The target is thioredoxin 1 from Pseudomonas: MGVANTVIHDLNEYQRILKEHPLVIVLFTSPSCSACLGADKKFNAVAEKYAGRVKSLLLDPSQTPRIDEVDGTPTLLVYEKGDRVEILHGIGAPDEQQNLLECVFSDYAP

The starting nanobody, numbered sequentially along its chain: QVQLVESGGGLVQPGGSLRLSCAASGFPISKKRMSWVRQAPGEGFEWVSSILQPFLIDDGDSAKGRFTTSRDDAKNTLYLQMSNLQPEDTGVYYCATTRRSGDGWLFKSWGQGTQVTVSS

Predicted structure:
Amino acid sequence: MGVANTVIHDLNEYQRILKEHPLVIVLFTSPSCSACLGADKKFNAVAEKYAGRVKSLLLDPSQTPRIDEVDGTPTLLVYEKGDRVEILHGIGAPDEQQNLLECVFSDYAP
Amino acid sequence: QVQLVESGGGLVQPGGSLRLSCAASGFPISKKRMSWVRQAPGEGFEWVSSILQPFLIDDGDSAKGRFTTSRDDAKNTLYLQMSNLQPEDTGVYYCATTRRSGDGWLFKSWGQGTQVTVSS
Repeated sequence: MGVANTVIHDLNEYQRILKEHPLVIVLFTSPSCSACLGADKKFNAVAEKYAGRVKSLLLDPSQTPRIDEVDGTPTLLVYEKGDRVEILHGIGAPDEQQNLLECVFSDYAP
Repeated sequence: QVQLVESGGGLVQPGGSLRLSCAASGFPISKKRMSWVRQAPGEGFEWVSSILQPFLIDDGDSAKGRFTTSRDDAKNTLYLQMSNLQPEDTGVYYCATTRRSGDGWLFKSWGQGTQVTVSS
């Protein structure tokens, strides 16, 4: 269950995913976002290590219904049992992003 | 085996400074969110600060403006630089591995602590 395998147009679908999975990590990126360069590849690589343990979503805010406090990209959210437990506005410079993502996934993954 | 060993505590006068160290072994400190936590005599634990990456540090009310958290990944060591210490900062200071839990923190692995005493 990798990353960016669907476009979520419906807030009910978003909420259903949060309800269906005990742990969901979402990264919002945009093709027009220079700070997001390469972040999608890094997120996919880390998320693959946690397939089956963490539901991972790579989403574009222009293609997703409005999510509270997602005002720019990149933005990372962690949901535990449907509740948002962390939001990061930015995930660091390109050379810092891999380690940050690994820390976040390892902190929360069962 | 995961091990955290704090050091650098001691007796200091009000207004003074100390640098605490937390030497980690058994895991790379760069791969874990780390916290400083303290306990005053007869009190519960108080979260002091957390570091996920050098650019992403969260400070508690007690730390803002006075304490600086950092780490040296090559030495696998977490630091707390404390300045302008006051008697209410007296307590045992611990480092811990940690993660977010609701509006607060869950502290997982702990060190033995290092005593800080601020007294004239």

Every structure here, and every gain, loss or tie in binding, is a computed estimate rather than a measurement.

## Arg33 and Phe55

Is binding tighter or looser after changing the binder's Arg33 to Asn and Phe55 to Tyr? Far looser, the prediction says, with no reliable placement on the target. Arg33, in CDR1, forms salt bridges with the target's Glu86 and Asp107, which neutral Asn cannot do. Phe55, in CDR2, rests against the target's Ile91, Gly92, Glu96 and Leu100, a largely nonpolar patch that may dislike an added hydroxyl. Either substitution could be responsible.

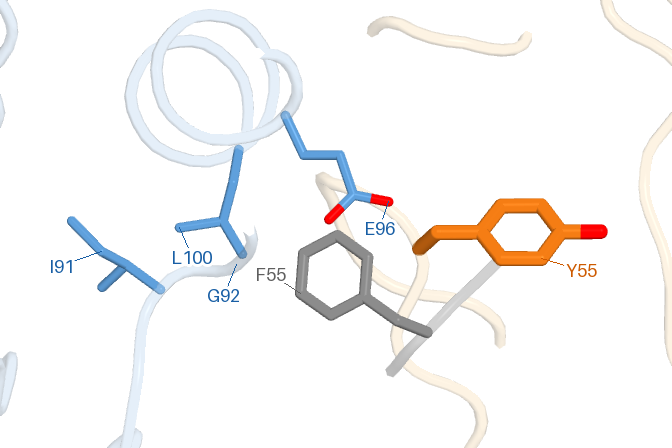
Phe55 to Tyr, overlaid on the earlier pose near Ile91, Gly92, Glu96 and Leu100, with the old side chain gray, the new one orange and target residues blue. Each close-up shows one of several predicted models, with close polar atoms joined by dashes; the discussion ignores those that don't recur across predictions.

## Ser30 and Arg99

Would a candidate with Ser30 to His and Arg99 to Phe improve on the starting design? No, it is a large predicted setback, and its pose is uncertain. Ser30, in CDR1, makes a backbone hydrogen bond to the target's Asn99. The binder's Arg99, in CDR3, pairs with the target's Glu80 and lies against Asp107 and Tyr108. Phe might still pack there, but offers those acids no positive charge.

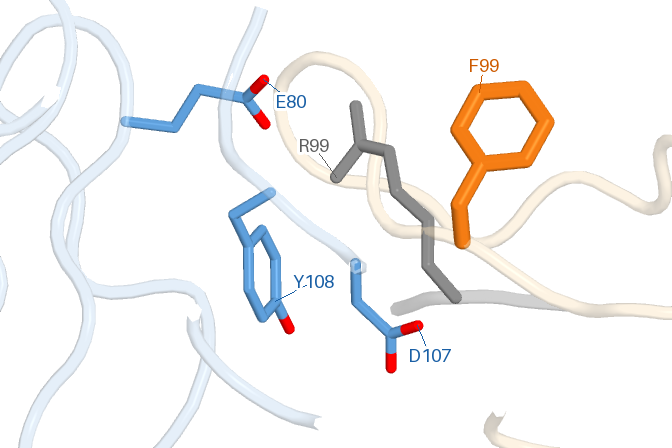
Arg99 to Phe, overlaid on the earlier pose beside the target's Glu80, Asp107 and Tyr108.

## Thr98 and Arg100

Are Thr98 to Arg and Arg100 to Val tolerated without loss of affinity? No, predicted affinity falls sharply, and no dependable pose emerges. Both sit in CDR3, where Thr98 only grazes the target's Asp107, and Arg100 its Val85, Glu86 and Tyr108. Such faint contacts do not explain so large a loss.

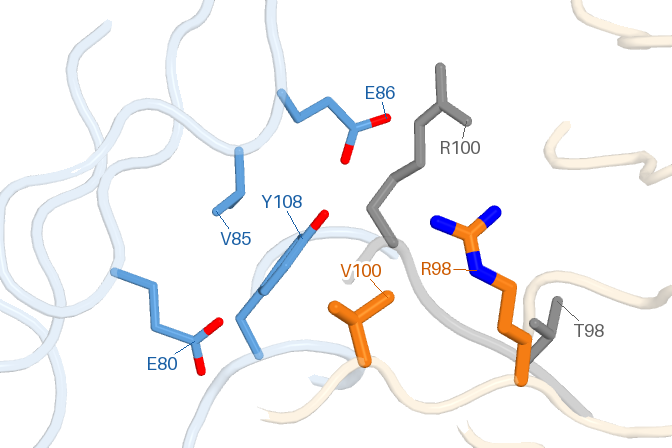
Thr98 to Arg and Arg100 to Val, overlaid on the earlier pose near the target's Glu80, Val85, Glu86 and Tyr108.

## Phe55

Tighter or looser binding after Phe55 to Trp? Tighter, as modelled. Trp keeps the packing against the target's Ile91, Gly92, Glu96 and Leu100 and adds a hydrogen bond to Glu96. Its broad ring system carries an NH donor, which plausibly suits a greasy patch bordered by an acid. Elsewhere, the binder's Arg100 gains a backbone hydrogen bond to the target's Tyr108, and the binder's Lys108 bonds to the backbone of Asp107. This candidate becomes the best design so far.

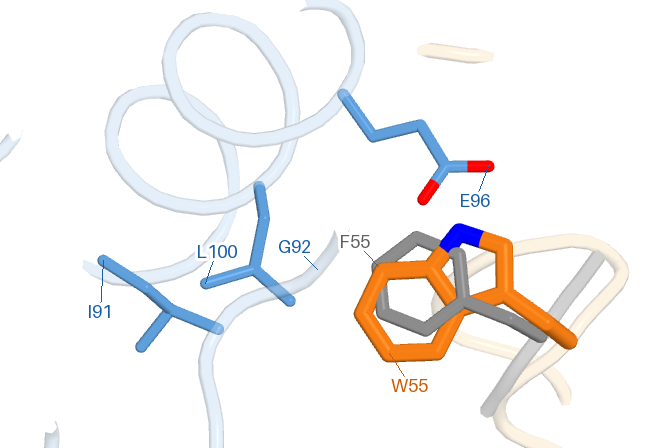
Phe55 to Trp among the target's Ile91, Gly92, Glu96 and Leu100.

## Arg100 and Lys108

Would we gain by adopting Arg100 to Asn and Lys108 to Arg, both in CDR3? No, that is a predicted setback. Asn100 trades arginine's contacts with the target's Glu86 and Tyr108 for a backbone-to-backbone hydrogen bond with Ile87, while Arg108 forms a salt bridge with Asp107. Other contacts appear too, including the binder's Leu52 against the target's Leu88. But the binder's Ser30 and Lys31 lose their bonds to the target's Asn99, and Lys31 its salt bridge with Glu102. Those CDR1 losses seem to outweigh the gains.

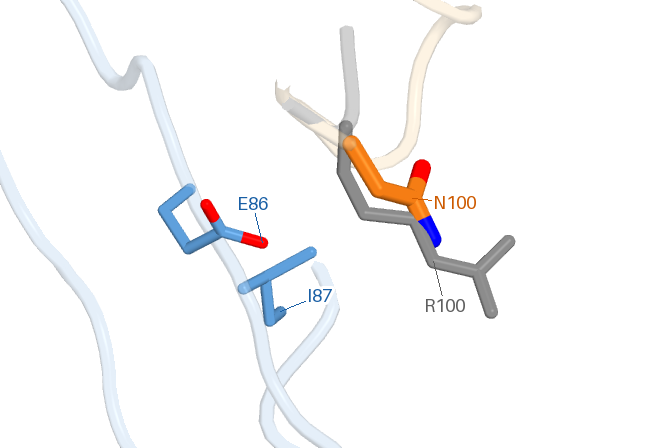
Arg100 to Asn near the target's Glu86 and Ile87, with the old binder overlaid on the new pose.

## Leu52 and Arg99

Can the binder take Leu52 to Ile and Arg99 to Ala without losing affinity? No, the computed loss is large, and the complex cannot be modelled with confidence. Leu52, in CDR2, leans on Cys103 in the target's helix, and Ile, branching closer to the backbone, may fit differently. Ala99 has neither the charge nor the reach to pair with the target's Glu80.

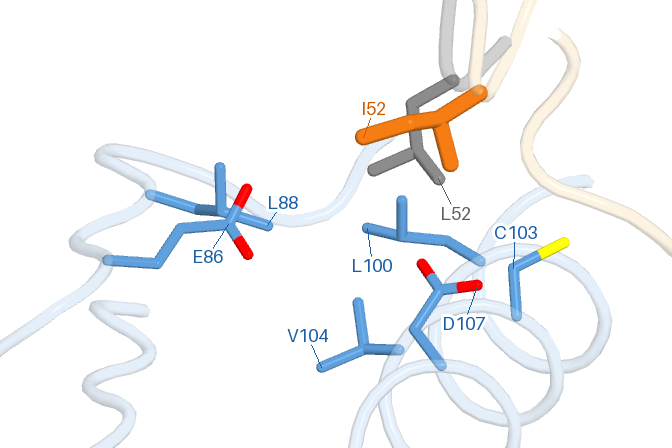
Leu52 to Ile near the target's Leu88, Leu100, Cys103 and Val104.

## Ser30 and Lys32

Tighter or looser after Ser30 to Asp and Lys32 to Asp? Much looser in the prediction, with no convincing pose. Ser30 bonds through its backbone to the target's Asn99, while Lys32 merely brushes Cys103, Ser106 and Asp107. The substitutions make CDR1 more negative opposite a helix that already carries Glu102 and Asp107, so repulsion is a reasonable guess.

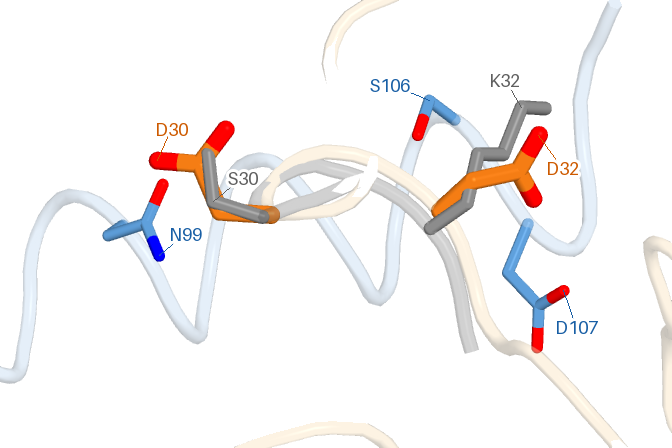
Ser30 to Asp and Lys32 to Asp facing the target's Asn99, Ser106 and Asp107.

## Lys108

Would Lys108 to Asn improve on the best design so far? No, it is expected to weaken binding. Lys108 donates a hydrogen bond to the backbone of the target's Asp107, whereas Asn makes no lasting contact. Asn can donate hydrogen bonds too, but is probably too short to reach.

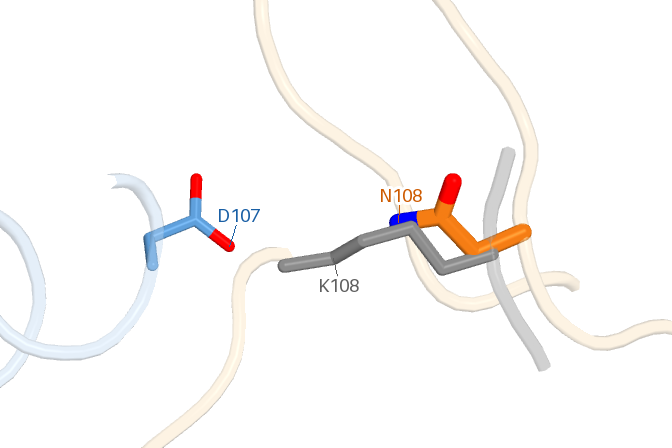
Lys108 to Asn beside the target's Asp107.

## Arg99

Is Arg99 to Thr tolerated? No, predicted affinity is lost. Thr only skims the target's Asp107, giving up the Glu80 salt bridge and the packing against Tyr108. The binder's Arg100 and Lys108 also lose their contacts, and a salt bridge gained between Arg33 and the target's Asp107 does not compensate. This lone substitution suggests that Arg99 helps hold the rest of CDR3 against the target.

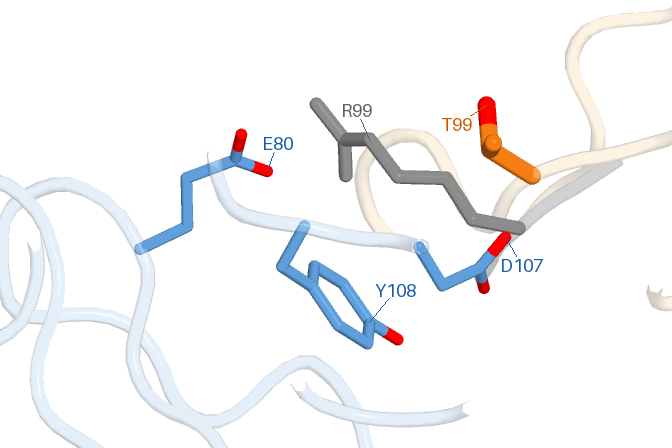
Arg99 to Thr near the target's Glu80, Asp107 and Tyr108.

## Lys31 and Arg99

Does binding tighten or loosen with Lys31 to Thr and Arg99 to Lys? It loosens, by this estimate. Thr31 gives up the hydrogen bond to the target's Asn99 and the salt bridge with Glu102, just grazing Cys103 and Ser106. Lys99 still lies against the target's Asp107 and Tyr108 but misses Glu80, and the contacts of the binder's Arg100 and Lys108 disappear again. Charge alone may not replace arginine's longer reach, though Thr31 could account for the loss as well.

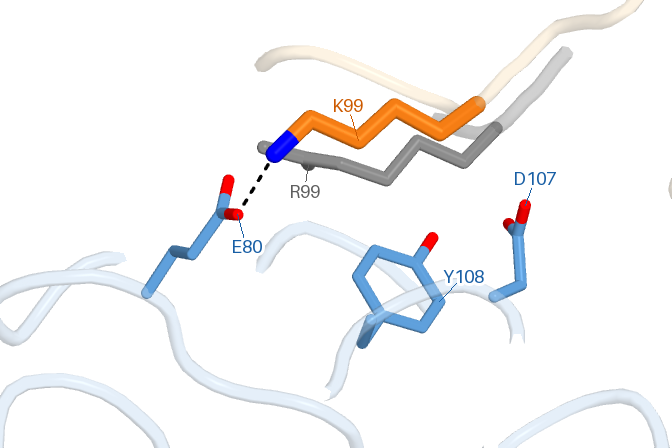
Arg99 to Lys near the target's Glu80, Asp107 and Tyr108.

## Ser30 and Arg33

Would switching to a candidate with Ser30 to Val and Arg33 to Lys help? No, it is a severe predicted setback, without a trustworthy pose. Val retains the backbone that bonds to the target's Asn99, but its branching could strain the loop. Lys retains the charge that pairs with the target's Glu86, but lacks arginine's broad, flat tip. We cannot separate the two effects.

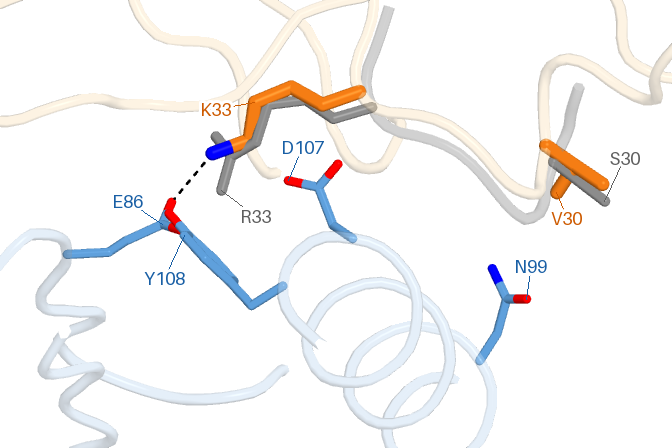
Arg33 to Lys and Ser30 to Val near the target's Glu86, Asn99, Asp107 and Tyr108.

## Arg33 and Leu56

Does affinity survive Arg33 to Ala and Leu56 to Val? No, it is predicted to drop steeply, and the binder finds no clear position. Ala cannot form the salt bridge with the target's Glu86, and Val shortens the CDR2 side chain that rests on Leu88. Both substitutions probably pull the binder's reach back from the target's strand.

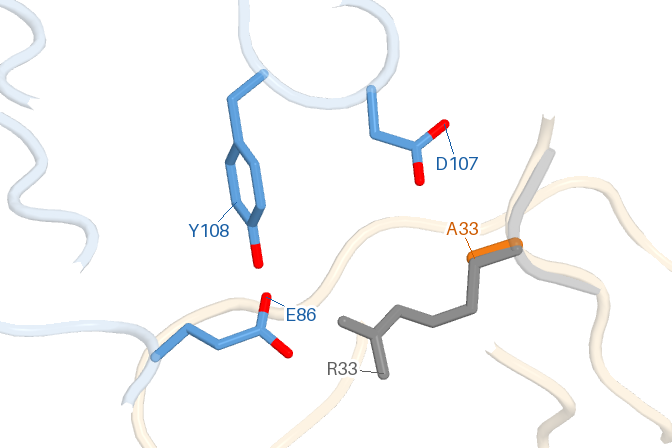
Arg33 to Ala, overlaid on the earlier pose near the target's Glu86, Asp107 and Tyr108.

## Trp55 and Lys108

Tighter or looser after Trp55 to Gly and Lys108 to Tyr? Far looser, as computed, and the pose is unresolved. Gly leaves no side chain to cover the target's Ile91, Gly92 and Leu100 or to bond with Glu96. Tyr meanwhile replaces the flexible amine that reaches the backbone of the target's Asp107, so both CDR2 and CDR3 may lose their footing.

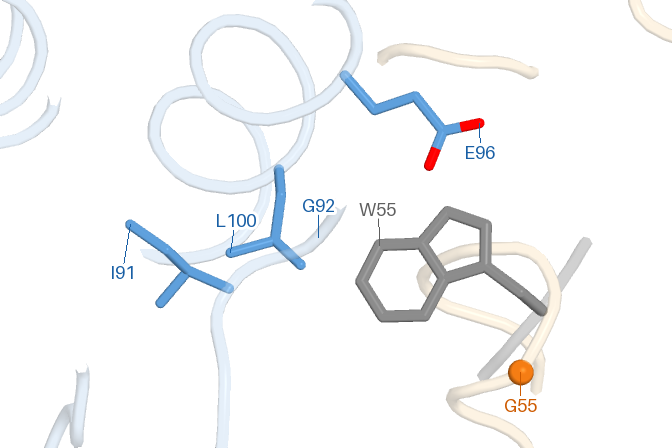
Trp55 to Gly at the target's Ile91, Gly92, Glu96 and Leu100.

## Trp55

Would Trp55 to Arg give us a better binder? No, the prediction is a setback. One might expect Arg to pair with the target's Glu96, yet it makes no persistent contact, and tryptophan's packing and hydrogen bond are gone. This patch appears to favor an aromatic surface over a complementary charge.

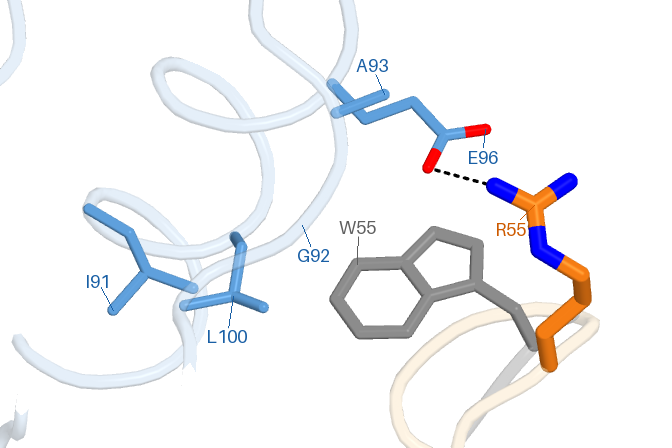
Trp55 to Arg near the target's Ile91, Gly92, Ala93, Glu96 and Leu100.

## Ser30 and Lys31

Are Ser30 to Asn and Lys31 to Arg tolerated without loss of affinity? Yes, and predicted affinity even improves. Asn30 keeps the backbone hydrogen bond to the target's Asn99, and Arg31 keeps both the hydrogen bond to Asn99 and the salt bridge with Glu102. The unchanged contacts do not explain the gain, and neither substitution can claim it alone. Both carry forward in the best design so far.

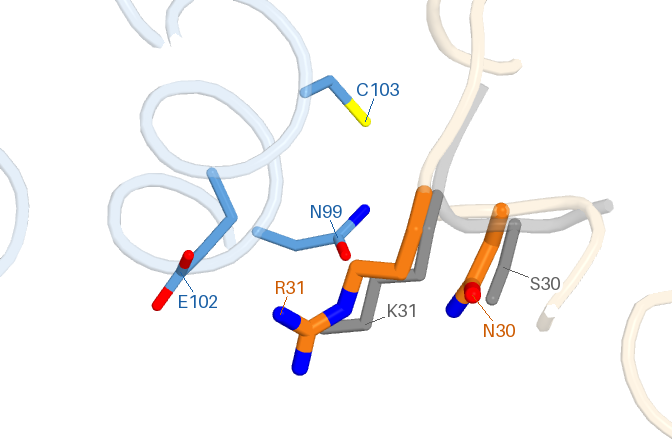
Lys31 to Arg and Ser30 to Asn beside the target's Asn99, Glu102 and Cys103.

## Trp55 and Arg100

Is binding tighter or looser with Trp55 to Phe and Arg100 to Gly? Much looser in the model, with no settled pose. Phe cannot donate the hydrogen bond to the target's Glu96. By now the binder's Arg100 has a salt bridge with the target's Glu86, besides its backbone bond to Tyr108. Gly forfeits that charge pairing and may make CDR3 too floppy.

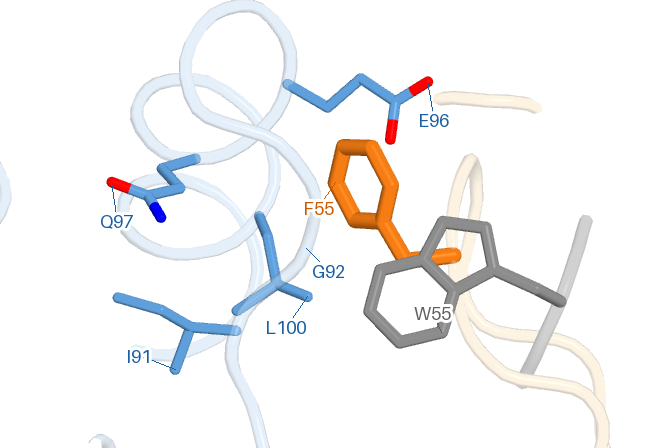
Trp55 to Phe near the target's Ile91, Gly92, Glu96, Gln97 and Leu100.

## Arg31 and Gly102

Would Arg31 to Lys and Gly102 to Lys improve on the best design so far? Yes, an improvement is predicted. The restored Lys31 keeps the bonds to the target's Asn99 and Glu102 and also packs against Asn99. In CDR3, the binder's Gly102 hardly reaches the target's Val85, whereas Lys102 rests against Asp83, without forming a salt bridge. Added packing at either site could explain the gain. This candidate is now the best design so far.

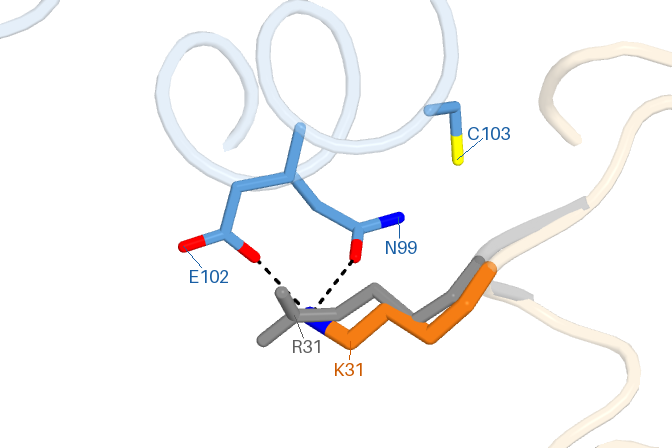
Arg31 to Lys beside the target's Asn99, Glu102 and Cys103.

## Lys32 and Trp55

Can the design accept Lys32 to Arg and Trp55 to Phe at no cost? No, computed affinity falls. Lys32 now hydrogen bonds to the target's Ser106, and Arg bonds to that residue's backbone instead. Phe55 covers the same patch as Trp but loses the bond to the target's Glu96, while the binder's Leu52 gains packing against Leu100. The result fits the earlier advantage of Trp over Phe, though Arg32 may contribute.

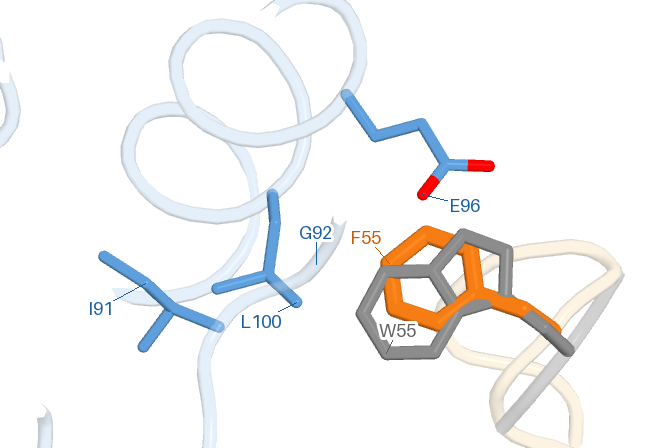
Trp55 to Phe among the target's Ile91, Gly92, Glu96 and Leu100.

## Lys102

Tighter or looser binding after Lys102 to Val? Neither, really: the predictions are about level. Val rests against the target's Asp83 just as Lys does, which suggests that positive charge matters little at this position. The best design so far keeps Lys102.

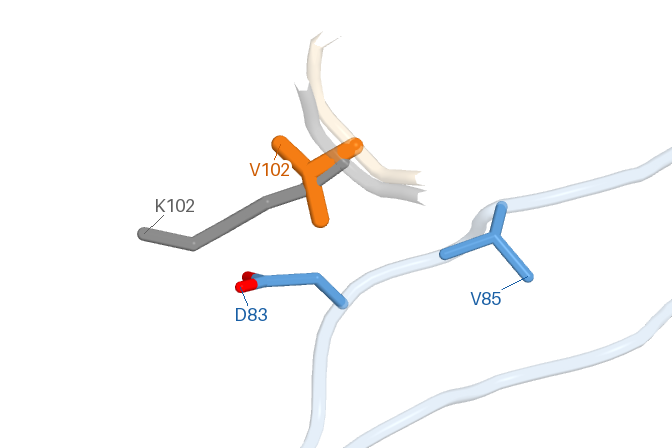
Lys102 to Val beside the target's Asp83 and Val85.

## What the target wants

The overall best design carries Ser30 to Asn, Phe55 to Trp and Gly102 to Lys. It has a confidently modelled interface and is predicted to bind far better than the start: QVQLVESGGGLVQPGGSLRLSCAASGFPINKKRMSWVRQAPGEGFEWVSSILQPWLIDDGDSAKGRFTTSRDDAKNTLYLQMSNLQPEDTGVYYCATTRRSKDGWLFKSWGQGTQVTVSS

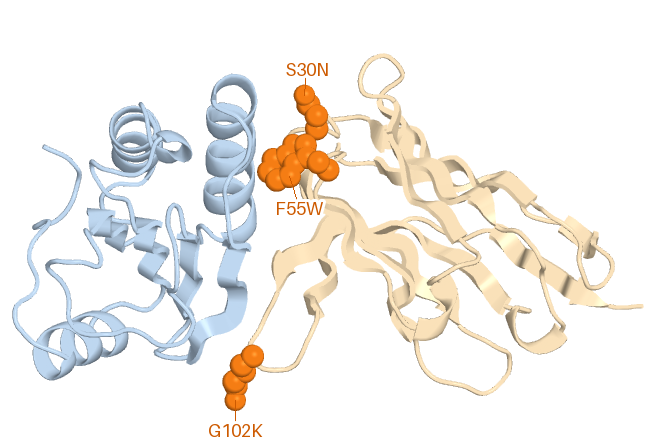
The whole final complex, with the target pale blue, the binder pale orange and side chains that differ from the start as orange spheres.

The predictions favor a binder that covers a nonpolar patch and meets the surrounding acids with long, positive side chains. In CDR2, Trp55 suits the patch at the target's Ile91, Gly92 and Leu100 while bonding to Glu96. The binder's Leu52 and Leu56 add nonpolar packing against the target's Cys103 and Leu88, and Gln53, never varied, bonds to Asn99.

In CDR3, the predictions favor Arg99 for the target's Glu80, Arg100 along its Val85, Glu86 and Tyr108, and Lys108 for the backbone of Asp107. Binder position 102 accepts either Lys or Val. In CDR1, they favor Asn30 and a basic residue at 31 against the target's Asn99 and Glu102, Lys32 for Ser106, and Arg33 for Glu86, although these positions were only changed in pairs.

The clearest things to avoid, by these predictions, are Arg in place of Trp55 and short side chains at binder positions 99 and 108. Paired substitutions also caution against acids in CDR1 and against replacing Arg33 or Arg100.